Biochemist: The target is a Tox-MPTase4 domain-containing protein from Flavobacteriaceae, or possibly one domain of it, and the binder is a nanobody. Both chains are numbered sequentially.

Target: MEHDGPGARKLQSSLLERGKYLGQVLEDSELKKVRRVLFKNKVDMQIGPPKGAFQVDGFFYPSGRIYEMNAKNAALFITDGQKMKLVIRENATIYELLHELMHMRDSKAIGMKSFMEKPLVNREKYVYDKMVEHYKYLNRKELKHAEDYINWYYKKVGKTDNLGNPLIEKLPFKLENIPKKRQEIDINKILNLK

Starting nanobody: EVQLVESGGGLVQPGGSLRLSCAASGFSVVAYYMAWFRQAPGKEREFVAESFPGGGTAYGASVVGRFTMSRDDSKNTVYLQMNSLRAEDTAVYYCAASRSGNIDENVDYWGQGTLVTVSS

The predicted pose of the binder on its target:
């Protein structure tokens, strides 16, 4: 009687299970470079421990709120309408970084206020579309995860198409044509993606 | 019809603990930003805690380290564990839900509130 439920790990947990099986892990020098590039672009970056909950540093205008990364979170992008912050863990993967960078670009493109008014499912749709656009930097498991992730949100919010059918994203390519492993990716290419 | 129903409020001595519950119907809490606010008599409503979809939380500075927000997706319920309670924690506590997470300006649903009184 010891099946306590394999369902204790949800779809979101694959982003929380840290990149051991989701592609290239960023080295400390790469993370420091990302932080410097983000700083020049007015985005604060915090690098947290590889495991556990931790406090997000000194951010939460206007109320002075104290944000805590849950032990299950892999990464986070947040804005209060005046500042933008990316929070990531040491040993983060390219995939985890790219996900939050696409939220950042969405926020910069439409403005922080419009981004904050956007329902979460629509923010995640934007990221999914960018993952598809930039598929050449992602392995098979990462792209499958991106597809499952947006479809999980669609199901949870009851999204439908114009005909009333459940909305489902499908990758525009066959996963068997995507490699299981990518060659080492230059972080500068990731930082320049739009 | 959407409802948020808080429970668990009551009278407690300083230093004591209470756990508030907020049961949701009409939507799935797992896909929403959920929050607790409080309002003491004659004062403005004050942010207490927020739980992000997928995890992560935020706390008001006056409660961080003492209060913990959590979720139970199987019961469609969020909780606020309040420890080391102080007289200034006396207030009506409200549950809130937002699709966007812009909880200071764009709350989609509010609960009716539950009273917490911290008194000797």
């Amino acid at each position: 009687m010891e099946h306590d439920g394999p369902g204790a790990r949800k779809l979101q947990s694959s982003l929380l299970e840290r990149g051991k099986y989701l592609g290239q892990v960023l080295e400390d020098s790469e993370l420091k470079k990302v932080r410097r590039v983000l700083f020049k672009n007015k985005v604060d970056m915090q690098i947290g421990p590889p495991k556990g909950a931790f406090q997000v540093d000194g951010f939460f205008y206007p109320s002075g709120r104290i944000y805590e990364m849950n032990a299950k979170n892999a990464a986070l992008f947040i804005t209060d309408g005046q500042k933008m912050k990316l929070v990531i863990r040491e040993n983060a993967t390219i995939y985890e970084l790219l996900h939050e960078l696409m939220h950042m670009r969405d926020s910069k493109a439409i403005g922080m206020k419009s981004f904050m008014e956007k329902p979460l499912v629509n923010r995640e749709k934007y990221v999914y579309d960018k993952m598809v656009e930039h598929y050449k930097y992602l392995n098979r498991k990462e792209l499958k995860h991106a597809e499952d992730y947006i479809n999980w949100y669609y199901k949870k919010v009851g999204k439908t198409d114009n005909l009333g059918n459940p909305l489902i994203e499908k990758l525009p390519f066959k996963l068997e044509n995507i490699p299981k492993k990518r060659q080492e990716i230059d972080i500068n290419k990731i930082l320049n993606l739009k | 019809e959407v409802q948020l129903v808080e429970s668990g409020g009551g009278l407690v001595q300083p230093g004591g603990s209470l756990r508030l519950s907020c049961a949701a119907s009409g939507f799935s809490v797992v896909a929403y930003y959920m929050a607790w606010f409080r309002q003491a008599p004659g004062k403005e409503r004050e942010f207490v805690a927020e739980s992000f979809p997928g995890g992560g939380t935020a706390y008001g500075a006056s409660v961080v380290g003492r209060f913990t927000m959590s979720r139970d997706d199987s019961k469609n319920t969020v909780y606020l564990q309040m420890n080391s309670l102080r007289a200034e924690d006396t207030a009506v506590y409200y549950c809130a839900a937002s699709r966007s997470g812009n909880i200071d300006e764009n709350v989609d649903y509010w609960g009716q509130g539950t009273l917490v009184t911290v008194s000797s």

Where is the site?

Structural biologist: It spans the target's strand at I66 to E68, the flanking loops, and helical surfaces around M116, L120 and W152. The nanobody's CDR2 runs along the strand, CDR3 lies near target M116, and CDR1 reaches target W152 and K156. Every structure and outcome here is computed, and none is measured.

Biochemist: What happens with Y59G/N102D?

Structural biologist: It is far inferior to the start by the score. In CDR2, Y59 pairs its backbone with target I66, while N102 in CDR3 rests against target M116. The variant has no reliable pose. Glycine may loosen the strand, or aspartate may suit methionine poorly.

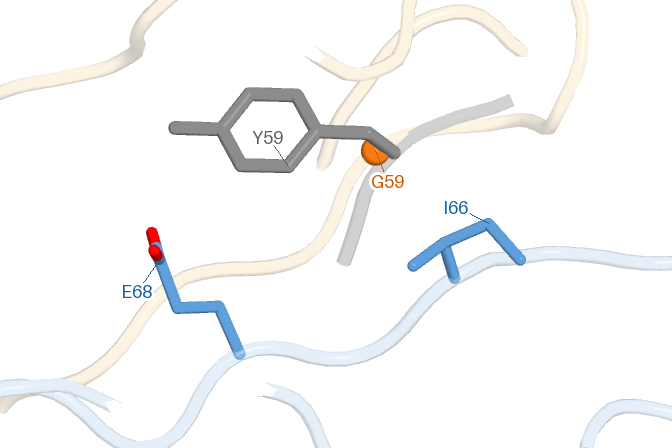
Y59G overlaid on the earlier pose near target I66 and E68, with the old side chain gray, the new one orange and target residues blue. Throughout, dashed lines are the polar contacts of just the one model drawn; the description keeps to bonds found in a majority of the models.

Biochemist: And V29I/G101S?

Structural biologist: By the score, this is also far inferior. Neither V29 in CDR1 nor G101 in CDR3 has a steady target contact, so the contacts don't explain why the pose becomes uncertain.

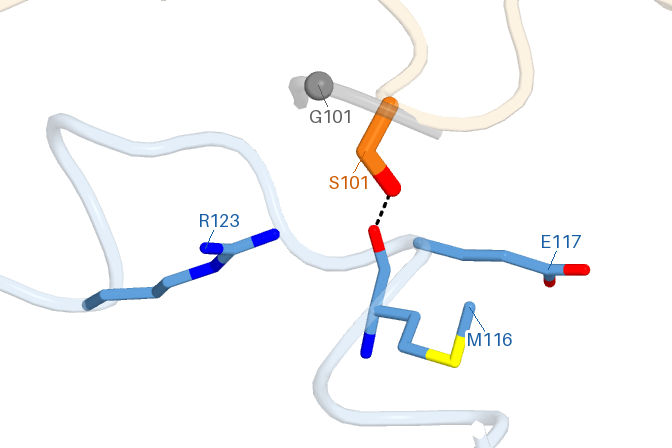
G101S with target M116, E117 and R123.

Biochemist: How does Y33F/A58G fare?

Structural biologist: It is far inferior by the score, with no dependable pose. Y33 in CDR1 touches target L120 and hydrogen-bonds to target R123, while A58 in CDR2 meets target Y67. Losing either the hydroxyl or the methyl could be responsible.

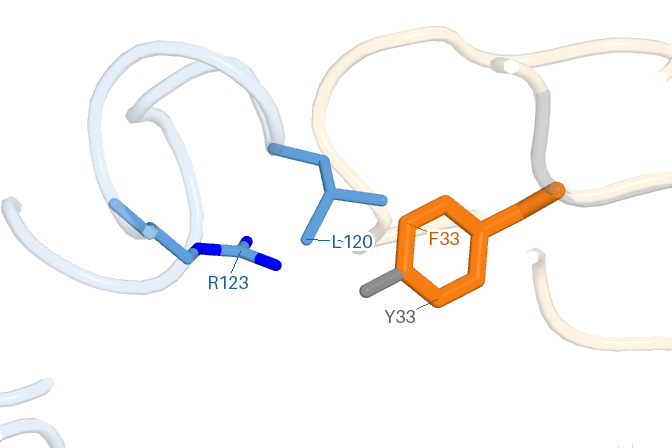
Y33F overlaid on the earlier pose beside target L120 and R123.

Biochemist: What about G56V/G101M?

Structural biologist: This variant is superior by the score and becomes the running best. In CDR2, V56 lies against target N73, replacing glycine's backbone hydrogen bond. M101 pairs its backbone with target M116 and contacts target M116 and R123. The backbones of binder G54 and G55 gain bonds to target E2 and N70, respectively, though Y33 leaves target L120 and S100 loses its bond to target R123. Burying more surface plausibly helps, but neither replacement can claim the gain alone.

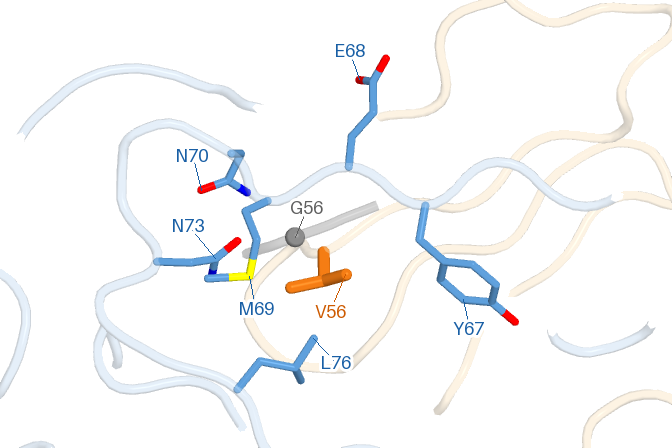
G56V among target Y67, N70, N73 and L76.

Biochemist: On that background, what does Y33D/N102I do?

Structural biologist: It is far inferior to the running best by the score, and its placement is uncertain. Y33 bonds to target R123, and N102 now bonds to target Y61 beside target M116. Aspartate may be too short to stand in for tyrosine, and isoleucine's side chain cannot hydrogen-bond.

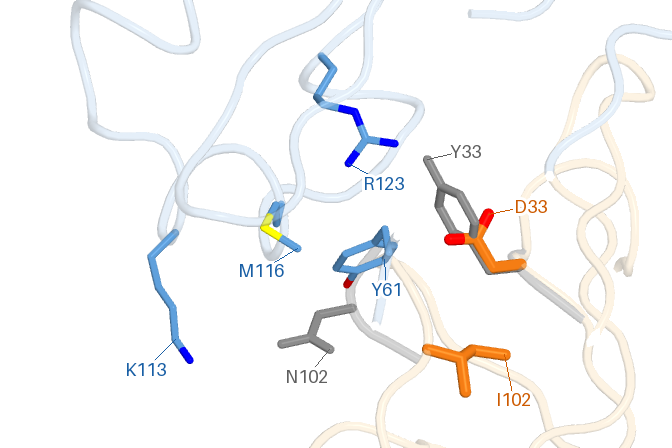
N102I and Y33D overlaid on the earlier pose with target Y61, M116 and R123.

Biochemist: And V56S/N102M?

Structural biologist: The score marks it far inferior, and no reliable pose emerges. Serine offers target N73 less nonpolar surface than valine, while methionine removes the amide that can bond to target Y61. Either might matter.

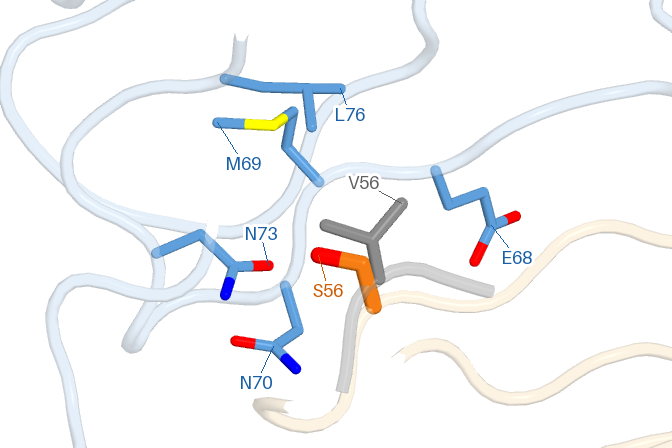
V56S overlaid on the earlier pose near target N70, N73 and L76.

Biochemist: What comes of S28T?

Structural biologist: It is about level by the score, so it isn't kept. S28 in CDR1 only grazes target K156, whereas threonine hydrogen-bonds to that residue's backbone. A bond at the rim may be worth little because water competes for it.

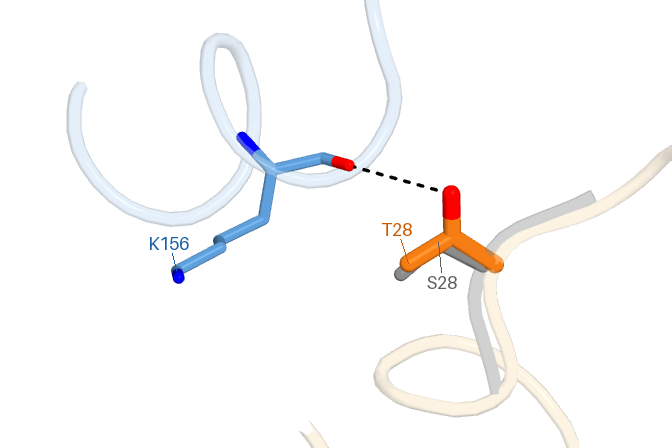
S28T beside target K156.

Biochemist: How about Y59G/S100I?

Structural biologist: That pair is far inferior by the score and cannot be placed with confidence. Glycine removes the ring lying against target E68, and isoleucine in CDR3 removes the hydroxyl that can bond to target M116's backbone. Both variants containing Y59G fare badly, which casts suspicion on it without isolating it.

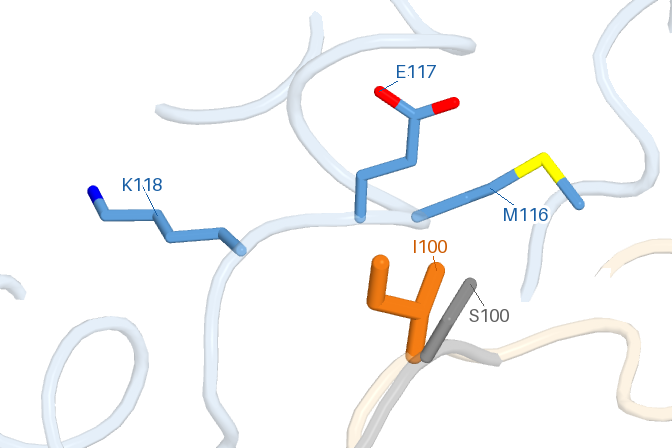
S100I overlaid on the earlier pose with target M116, E117 and K118.

Biochemist: And F52I/R99I?

Structural biologist: By the score, it is inferior. F52 in CDR2 reaches target Y67, L76 and I78, but isoleucine reaches only Y67. Position 99 in CDR3 just brushes the target around P119 and L120 either way. Binder V56 and N102 also lose packing. The hydrophobic patch seems to favor a broad ring, although R99I may contribute.

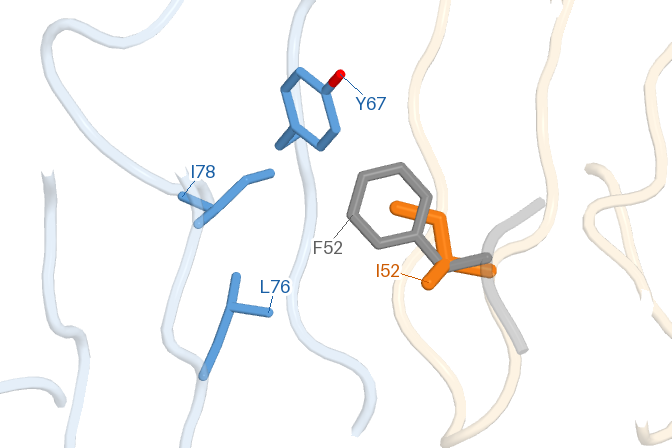
F52I with target Y67, L76 and I78.

Biochemist: What does A58W/Y59M give?

Structural biologist: A far inferior design by the score, without a trustworthy pose. These neighbors lie along the target's strand, A58 against Y67 and Y59 against I66 and E68. Tryptophan may be too bulky for the space alanine occupies.

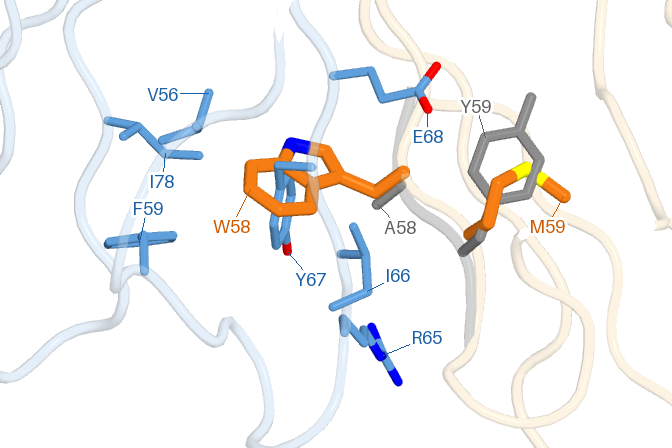
A58W and Y59M overlaid on the earlier pose near target R65, I66, Y67 and E68.

Biochemist: And G54T?

Structural biologist: It is superior by the score and joins the running best. This CDR2 position keeps its backbone bond to target N73 and loses the one to target E2, so the contacts don't explain the gain. Threonine might restrain a flexible turn.

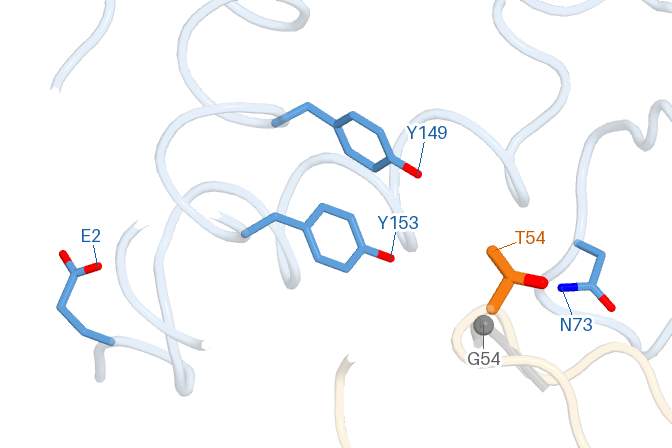
G54T with target E2, N73, Y149 and Y153.

Biochemist: What about Y59M alone?

Structural biologist: The score is essentially unchanged, and tyrosine stays. Methionine gives up the contact with target E68 but preserves backbone pairing with target I66. The ring therefore seems dispensable, which points to tryptophan as the likelier problem in A58W/Y59M.

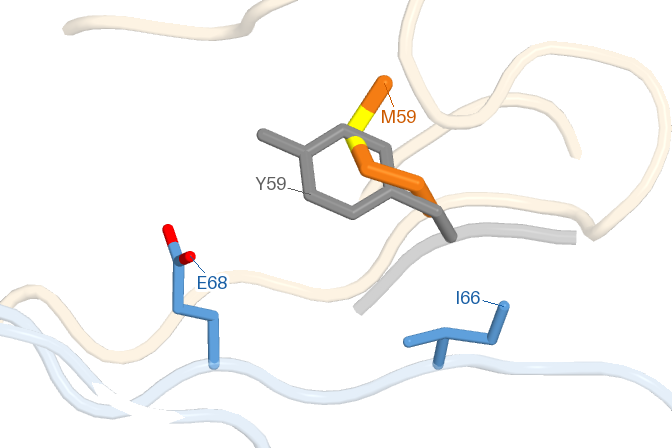
Y59M beside target I66 and E68.

Biochemist: How does G55V do?

Structural biologist: It comes out inferior by the score. Valine in this CDR2 turn still bonds through its backbone to target N70, and adds packing and a backbone bond with target N73. Binder S100 gains a bond to target E117, but F52 loses target L76. Perhaps the turn needs glycine's flexibility to keep that ring seated.

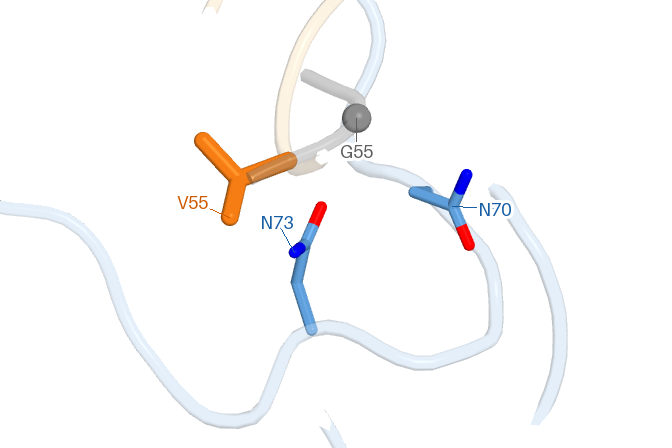
G55V with target N70 and N73.

Biochemist: And A58M/S100A?

Structural biologist: This one is far inferior by the score. M58 touches target R65 as well as Y67. A100 stays against target E117 but loses serine's bond to target M116's backbone. Binder F52 comes away from target Y67 and L76, and N106 loses its bond to target E117. Methionine may displace the F52 ring, a cost that new contacts from S28 and R99 apparently don't offset.

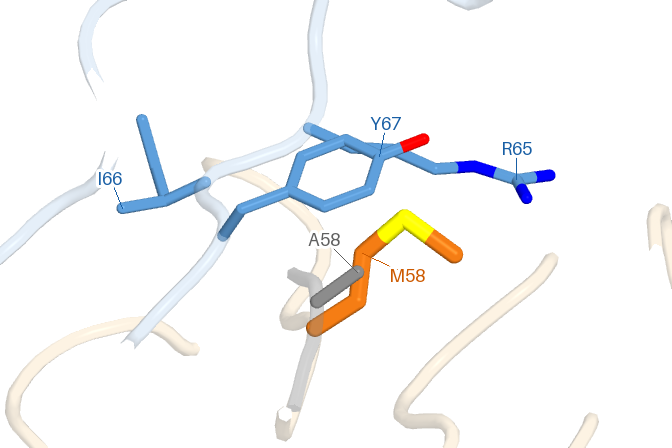
A58M beside target R65, I66 and Y67.

Biochemist: What happens with S100F/M101F?

Structural biologist: The pair is superior by the score and is carried forward. F100 trades serine's hydrogen bond for contact along target E117, K118 and P119. F101 keeps the backbone pairing and packing with target M116, leaves target R123, and reaches target I78 and T79. Binder Y33 now leans on target R123 and R99 pairs with target L120's backbone, though N106 loses its bond to target E117. The rings probably cover nonpolar surface well, including the carbon portions of charged side chains.

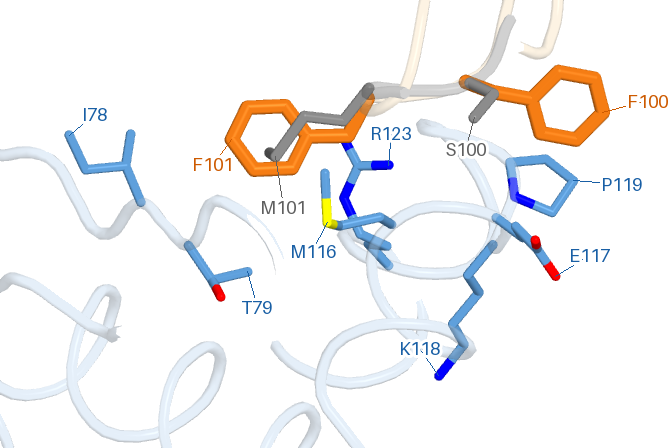
M101F and S100F with target I78, T79, M116, E117, K118 and P119.

Biochemist: And E50S/V56I?

Structural biologist: By the score it is far inferior, and the pose is no longer reliable. E50 in CDR2 forms a salt bridge with target R65, which serine cannot make. V56 fits against target N73 and L76, where isoleucine may be too large. The two effects can't be separated.

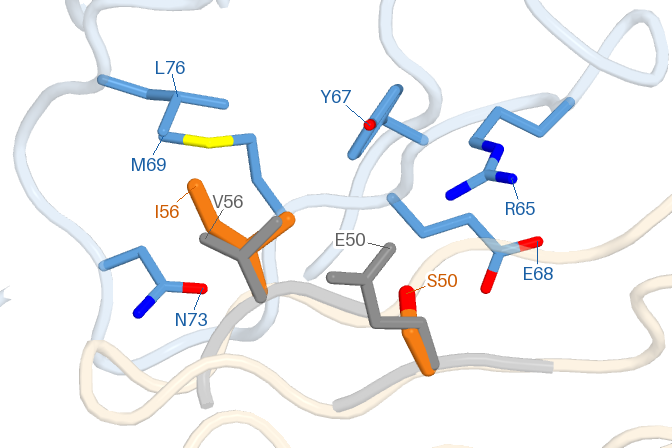
V56I and E50S overlaid on the earlier pose with target R65, N73 and L76.

Biochemist: What does F100I do?

Structural biologist: It is inferior by the score. Isoleucine keeps target E117 but no longer reaches target K118 or P119, and binder Y33, A58 and N102 lose packing too. This single replacement suggests that the ring's reach matters beyond simple hydrophobicity.

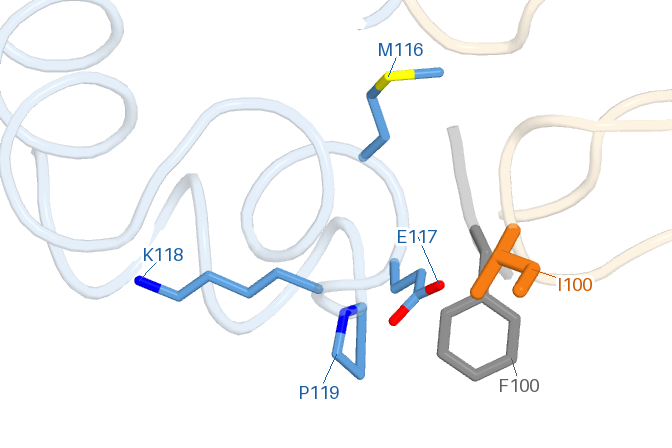
F100I with target E117, K118 and P119.

Biochemist: And F52I/V56G?

Structural biologist: The variant is far inferior by the score. I52 holds target Y67 but loses target L76, and G56 only skims the target where valine met N73 and L76. The pose shifts, and binder G55 loses its bond to target N70. Packing around target L76 seems to help anchor CDR2.

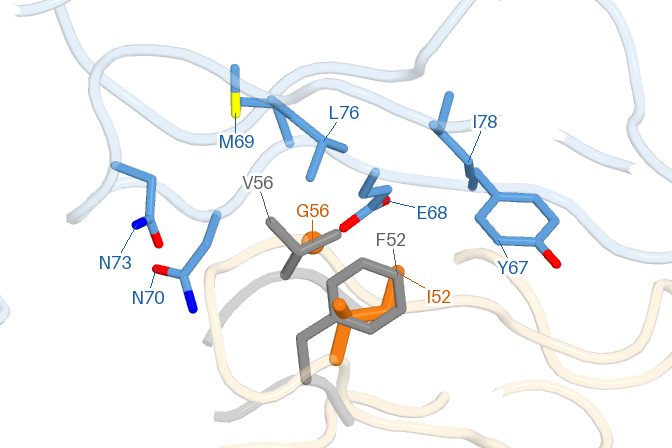
V56G and F52I with target Y67, N70, N73 and L76.

Biochemist: Which design is best overall?

Structural biologist: The one carrying G54T/G56V/S100F/G101F. It is far superior to the start by the score and has a confidently predicted interface, though whether it really binds is unknown.

Final nanobody: EVQLVESGGGLVQPGGSLRLSCAASGFSVVAYYMAWFRQAPGKEREFVAESFPTGVTAYGASVVGRFTMSRDDSKNTVYLQMNSLRAEDTAVYYCAASRFFNIDENVDYWGQGTLVTVSS

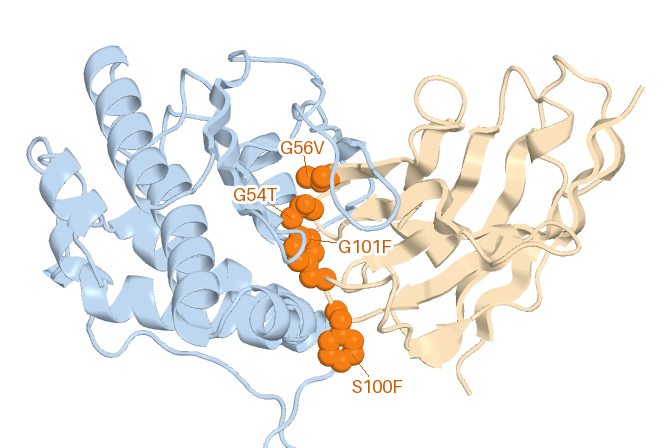
The whole final complex, with the target pale blue, the binder pale orange and side chains that differ from the start as orange spheres.

Biochemist: So what does this target want from a binder?

Structural biologist: The predictions favor a CDR2 whose backbone pairs with target E68 and I66, through binder positions 57 and 59. Around that, they favor phenylalanine at 52 for target Y67 and L76, threonine at 54, glycine at 55, valine at 56 and a small alanine at 58. Position 59 accepts tyrosine or methionine.

In CDR3, they favor aromatic rings at 100 and 101, covering target E117 to P119 and target I78, T79 and M116, with N102 alongside. The best design also keeps the acidic E50 and D104 against target R65, and Y33 bonded to target R123.

They disfavor valine at 55 and isoleucine at 100. On the weaker evidence of paired replacements, avoid bulk at 58, glycine at 59, smaller side chains at 52 or 56, and changes to Y33, E50 or N102. An extra hydrogen bond alone does not ensure stronger predicted binding, and backbone pairing supported by well-fitted side chains appears to count for more.